# Side-chain recognition between a minibinder and an AMP-binding enzyme C-terminal domain

The target was an AMP-binding enzyme C-terminal domain-containing protein from unclassified Candidatus Hydrogenedentes, possibly represented here by a single domain.

Target sequence: MFKTGGENVFPCEIETVLEAHPAVLYSAVIAAPDNIYDEVAHAHVMVVPGAKVTVEELEAWCREHLASFRVPRILRIHPSLPLLASGKVDKLRLREMTEET

Starting minibinder, 93 residues: SLPLYIKRRVERVVREALRENGLEEVEFSVDASIDGDNLRVAISLKYKDYGWRAVANLPFRLIIREGRVDEDKVVEDVNEILNIVIREIKALQ

The predicted pose of the binder on its target:
Amino acid sequence: MFKTGGENVFPCEIETVLEAHPAVLYSAVIAAPDNIYDEVAHAHVMVVPGAKVTVEELEAWCREHLASFRVPRILRIHPSLPLLASGKVDKLRLREMTEET
Amino acid sequence: SLPLYIKRRVERVVREALRENGLEEVEFSVDASIDGDNLRVAISLKYKDYGWRAVANLPFRLIIREGRVDEDKVVEDVNEILNIVIREIKALQ
Repeated sequence: MFKTGGENVFPCEIETVLEAHPAVLYSAVIAAPDNIYDEVAHAHVMVVPGAKVTVEELEAWCREHLASFRVPRILRIHPSLPLLASGKVDKLRLREMTEET
Repeated sequence: SLPLYIKRRVERVVREALRENGLEEVEFSVDASIDGDNLRVAISLKYKDYGWRAVANLPFRLIIREGRVDEDKVVEDVNEILNIVIREIKALQ
């Protein structure tokens, strides 16, 4: 849980919306610092192999199903995501991969 | 219109930032719109099998000075999110 402009944001709510999209296999939402809103959502998505979905379509999907402050500030489609043994996305590893540069 | 003007201004910012970082091959597009009390600027980038959608929602109360949009503040926020994406693209090289 984090706050965006004073509103509580739960990553799982955003992940549930993303994963309801038929082209989305896995998602992970991570909080990131923001100068205006304190923290904002960054979404990482893996799509079904061969799916033709675009980042614009996934952002529009989020805008249709989420209040505006919950919509990810950055949404990234990956060819693969790191997974835990449980089959869930390894958010610690994902954050390390995005911060190593 | 304001959205069209901002879109074109941001397109130039993105193109220059990509050029300065040796990333001219990265495909991008920019959308701008008015969304309630916010100026919304959205940037899409594609590199290899990766895609990014980065969105700046800029409250008008923070970007209007003396009855007009302060373009420098718009560019500042755009550069912030753009620098994040550029760093991620460079990590893939």

The site centred on the target's segment from R73 to P79, mostly strand, flanked by a helix bearing V55, E56, E59 and R63 and a loop bearing N35, I36 and Y37. The binder's third strand paired with that segment through backbone hydrogen bonds, while its second strand and second helix supplied further contacts. All structures described here, and all gains, losses and neutral effects, were computed rather than measured.

1. The substitution R53→K altered the binder's third strand, where arginine lay against target V55, E56 and E59, formed a salt bridge with E59 and shared a backbone hydrogen bond with L75. For binding to the target, it was predicted to be very harmful, and it was dropped. The variant could not be placed reliably on the target. Since lysine kept the positive charge, charge alone was apparently insufficient.

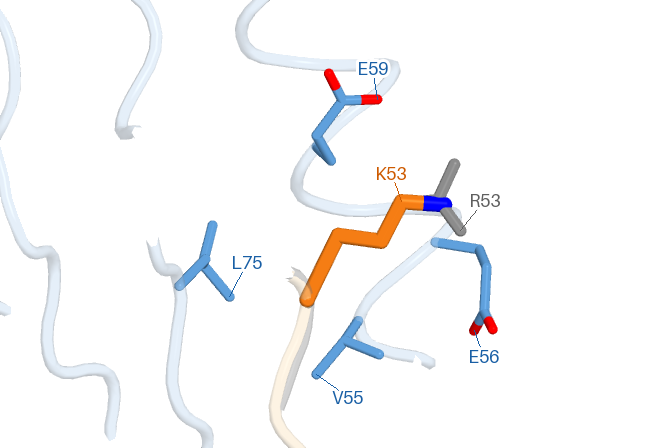
R53→K beside target V55, E56, E59 and L75, with the old side chain gray, the new one orange and target residues blue. Only one of the repeated predictions is pictured each time, with dashes for its possible hydrogen bonds; only those that persist from model to model count as bonds in the text.

2. P59→F replaced a proline, farther along the same binder strand, that rested on target Y37. The model indicated a greatly weakened interface, and proline was kept. No dependable complex emerged. The aromatic side chain may have been too large, or proline's restraint on the backbone may have mattered.

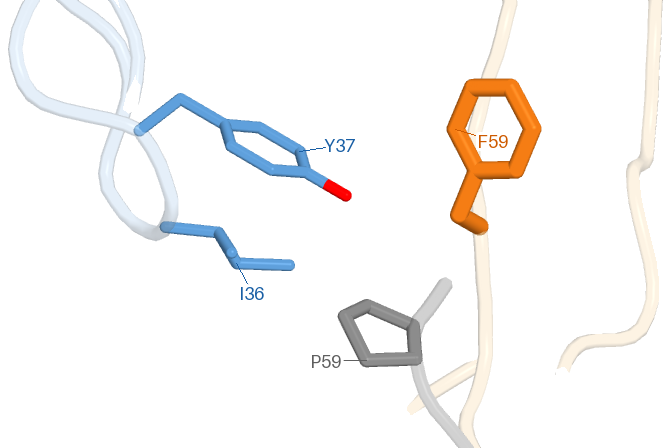
P59→F overlaid on the earlier design's pose, with target I36 and Y37.

3. R53→Y put an aromatic ring in place of the binder arginine paired with target E59. Predicted binding worsened, and the starting design stood. Tyrosine preserved the packing on target V55, E56 and E59 and the backbone bond to L75, but lost the salt bridge, a likely part of the cost. Binder V55 also lost contact with target E59, as did binder I84 with target H42.

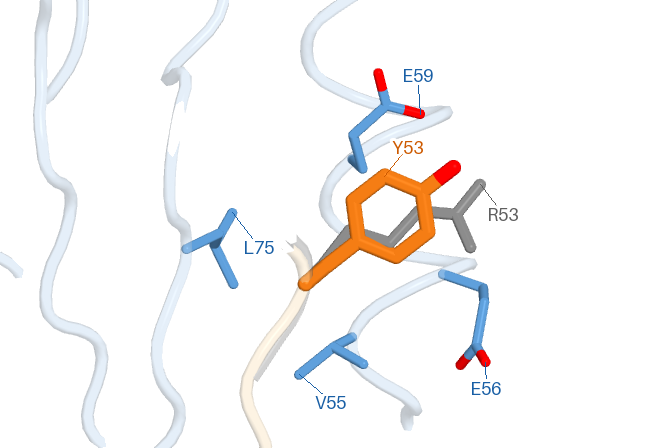
R53→Y with target V55, E56, E59 and L75.

4. E88→Y changed a glutamate in the binder's second helix that formed a salt bridge with target R76. The variant was expected to bind far more loosely and was set aside. Its position on the target was uncertain, but removal of the charge complementary to R76 was a plausible cause.

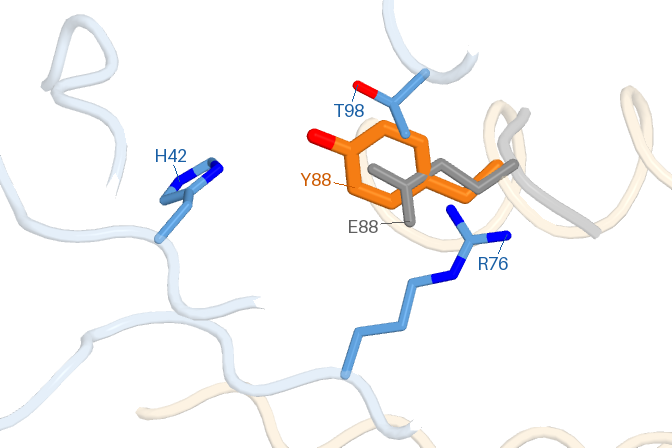
E88→Y with target H42, R76 and T98.

5. P59→L exchanged the binder proline on target Y37 for a flexible aliphatic residue. Modelled binding trailed far behind that of the best design so far, which was retained. As with phenylalanine, no binding arrangement could be trusted, suggesting that hydrophobicity could not stand in for proline's compact, rigid ring.

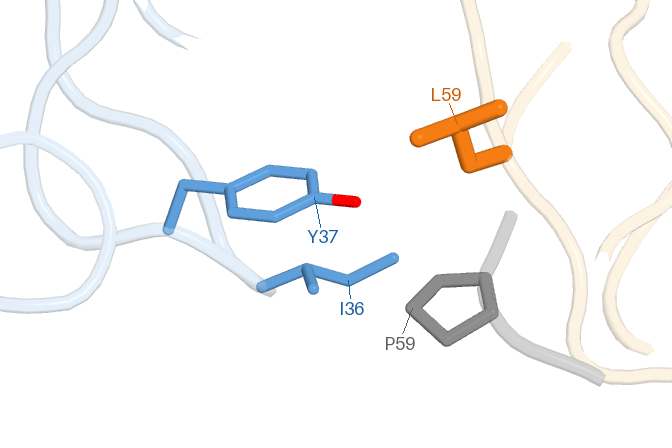
P59→L superimposed on the earlier design's pose, with target I36 and Y37.

6. R53→E reversed the charge of the binder residue lying against target V55, E56 and E59. The computed effect on binding was severely harmful, so arginine stayed. The model settled on no credible complex. A carboxylate would probably have been repelled by the target's neighbouring glutamates.

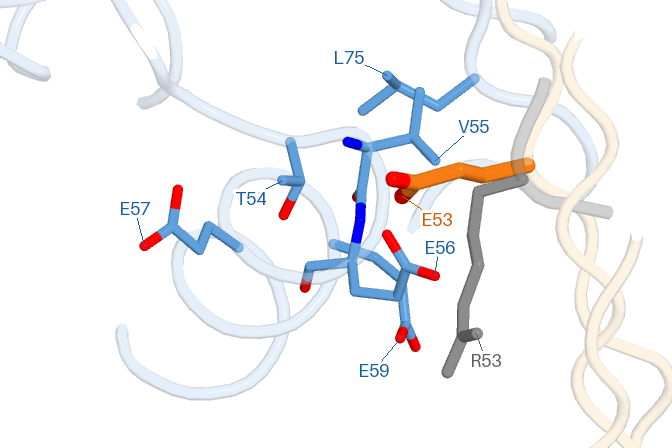
R53→E laid onto the earlier design's pose, with target T54, V55, E56, E57, E59 and L75.

7. Y50→I removed an aromatic ring at the start of the binder's third strand, where it touched target R76, H78 and P79. According to the model, the interface weakened, and the substitution was not kept. Isoleucine reached only P79. Binder D49 also lost its contact with that proline, although binder S44 gained packing on target E56. The smaller side chain seemed to cover this end of the site less well.

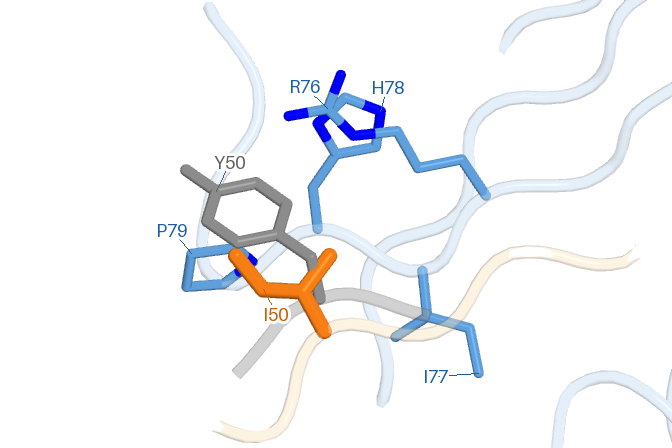
Y50→I with target R76, I77, H78 and P79.

8. N57→L replaced an asparagine in the binder's third strand whose backbone was hydrogen-bonded to target Y37. Predicted binding improved greatly, and this became the best design so far. Leucine kept the backbone bond and added packing against target R73, probably giving the arginine's aliphatic stem a nonpolar partner. Elsewhere, binder E80 no longer sat near the like-charged target D34, which may also have helped, while binder I84 and R87 lost packing on target H42 and T101, respectively.

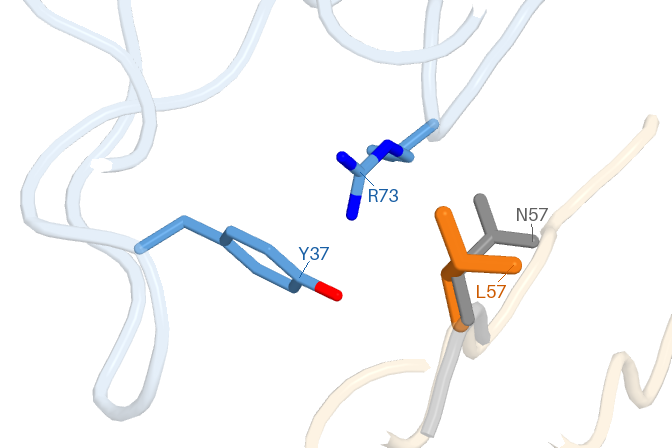
N57→L with target Y37 and R73.

9. G51→Q, made with L57 in place, added a side chain where the binder's third strand shared only a backbone hydrogen bond with target I77. The variant was expected to bind much like the best design so far and was not carried forward. Glutamine kept that bond, touched target V55 and I77, and hydrogen-bonded to the backbone of target V55. The cost of ordering and desolvating a flexible polar group may have offset these additions.

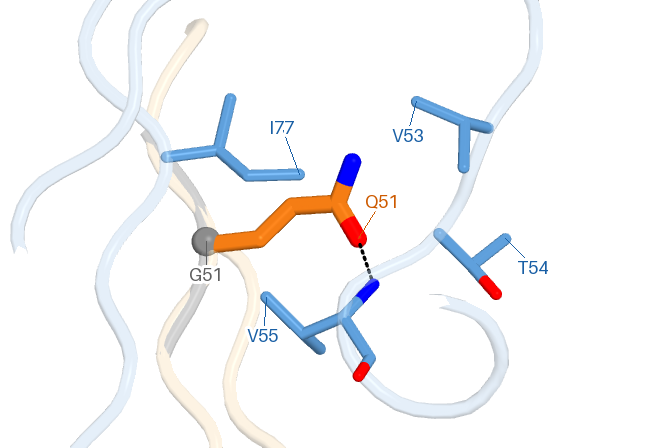
G51→Q with target V53, T54, V55 and I77.

10. Y50→W enlarged the binder ring that lay on target R76, H78 and P79. Computed binding surpassed that of the best design so far, and tryptophan was adopted alongside L57. It contacted H78 and P79 but no longer R76. The broader indole may have fitted the histidine and proline rings well enough to outweigh that loss.

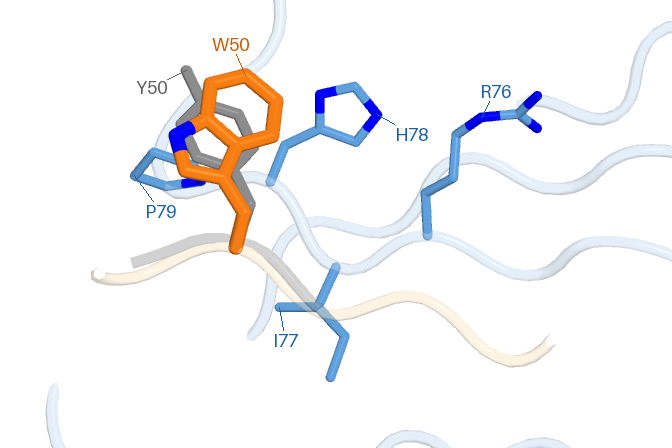
Y50→W with target R76, I77, H78 and P79.

11. W50→I exchanged the binder's new indole, resting on target H78 and P79, for a branched aliphatic group. This was predicted to be very harmful to binding, and tryptophan remained. Isoleucine touched target R76 and P79, while binder D49 and I81 lost contact with target P79 and I74, respectively. Both isoleucine variants missed H78, pointing to aromatic packing on that histidine as the likely advantage.

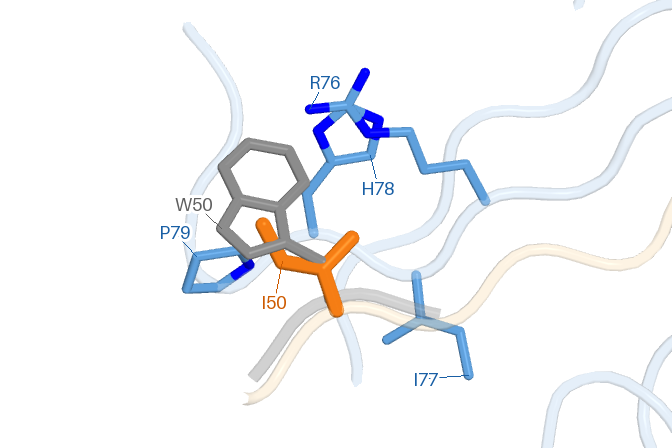
W50→I with target R76, I77, H78 and P79.

12. R53→L placed a nonpolar side chain where the binder's arginine spanned target V55, E56 and E59. The modelled interface weakened, and arginine was retained. Leucine kept the backbone bond to target L75 and packing on target V55 and E59, but gave up the E56 contact and the salt bridge. Arginine probably served by combining packing with charge pairing. The contacts did not explain why lysine had cost more than leucine or tyrosine.

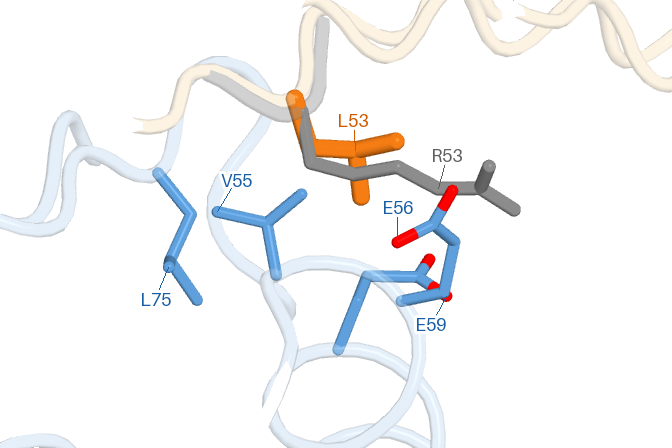
R53→L with target V55, E56, E59 and L75.

13. G51→I introduced a β-branched residue at the binder glycine paired with the backbone of target I77. Binding worsened in the prediction, so glycine stayed. Isoleucine preserved the backbone bond and touched target V55. Binder R53 gained a salt bridge with target E56, and binder S44 lost its packing there. Since glutamine had been tolerated, branching close to the backbone was a likelier problem than size alone.

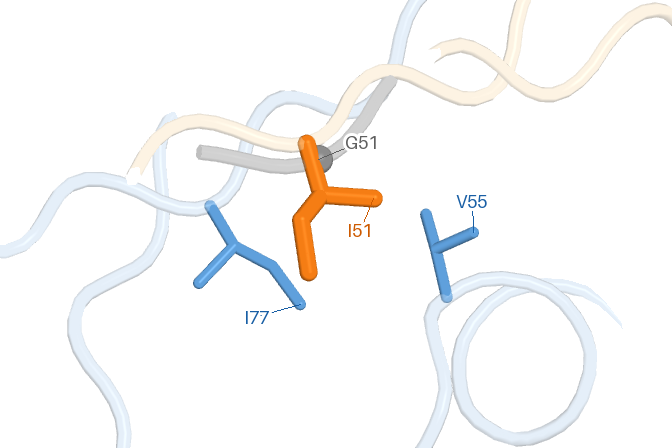
G51→I with target V55 and I77.

14. P59→F was repeated on the binder carrying W50 and L57, in which the proline touched both target I36 and Y37. The variant was expected to bind much more loosely and was discarded. Again it had no reliable placement, suggesting that the need for proline's shape or rigidity had persisted despite the other changes in the strand.

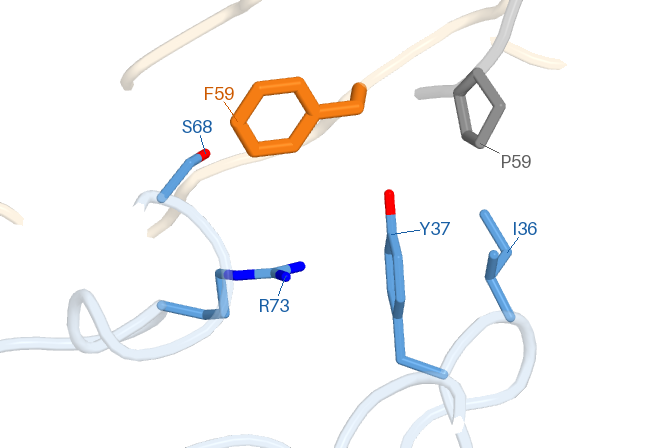
P59→F overlaid on the earlier design's pose, with target I36, Y37, S68 and R73.

15. S29→H changed a serine in the binder's first strand that only grazed target E56. Predicted binding resembled that of the best design so far, and serine was kept. Histidine made equally marginal contact, and binder I81 lost its packing on target I74. The position appeared too peripheral for this exchange to matter.

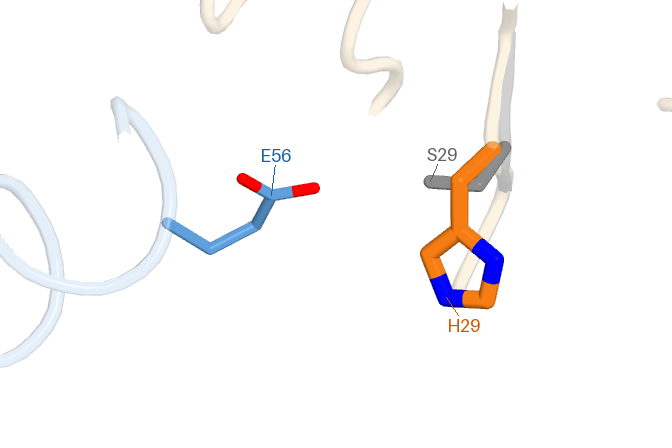
S29→H with target E56.

16. D77→Y replaced an aspartate in the binder's second helix. It had formed a salt bridge with target R73 in the starting design, but by this stage merely brushed target I36. For binding to the target, the substitution was computed to be beneficial, and it was adopted. Tyrosine settled against I36, and its ring probably suited that hydrophobic loop residue better than a carboxylate had.

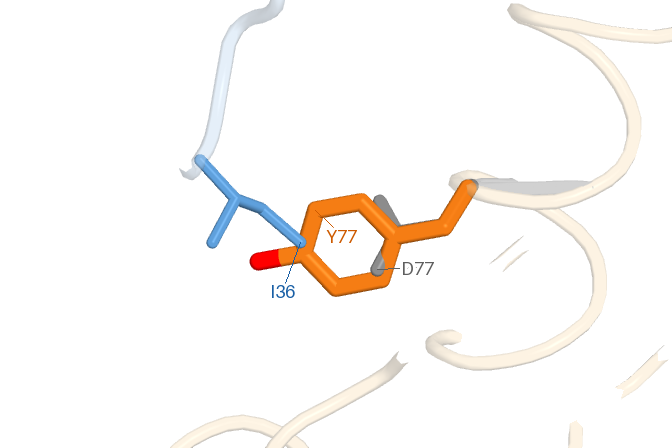
D77→Y with target I36.

The best design overall carried Y50→W/N57→L/D77→Y. Its interface was modelled with confidence, and its predicted binding was far better than that of the starting design.

Final sequence: SLPLYIKRRVERVVREALRENGLEEVEFSVDASIDGDNLRVAISLKYKDWGWRAVALLPFRLIIREGRVDEDKVVEYVNEILNIVIREIKALQ

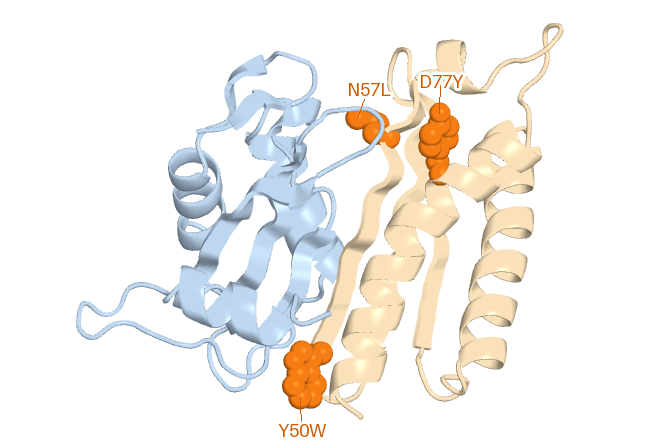
The whole final complex, with the target pale blue, the binder pale orange and the side chains that differ from the start shown as orange spheres.

The predictions favoured a binder strand paired with the backbone of target R73, L75 and I77, supported by well-fitted side chains: tryptophan at binder position 50 against target H78 and P79, leucine at 57 against target R73, and proline at 59 against target I36 and Y37. From the binder's helix, tyrosine at 77 added cover for I36. Charged partners were preferred at binder positions 53 and 88, namely arginine for target E59 and glutamate for target R76. Glycine sufficed at binder position 51, where glutamine was tolerated, and histidine offered no advantage at 29. The predictions argued against isoleucine at 50 or 51, phenylalanine or leucine at 59, tyrosine at 88, and every replacement tried for R53, even lysine.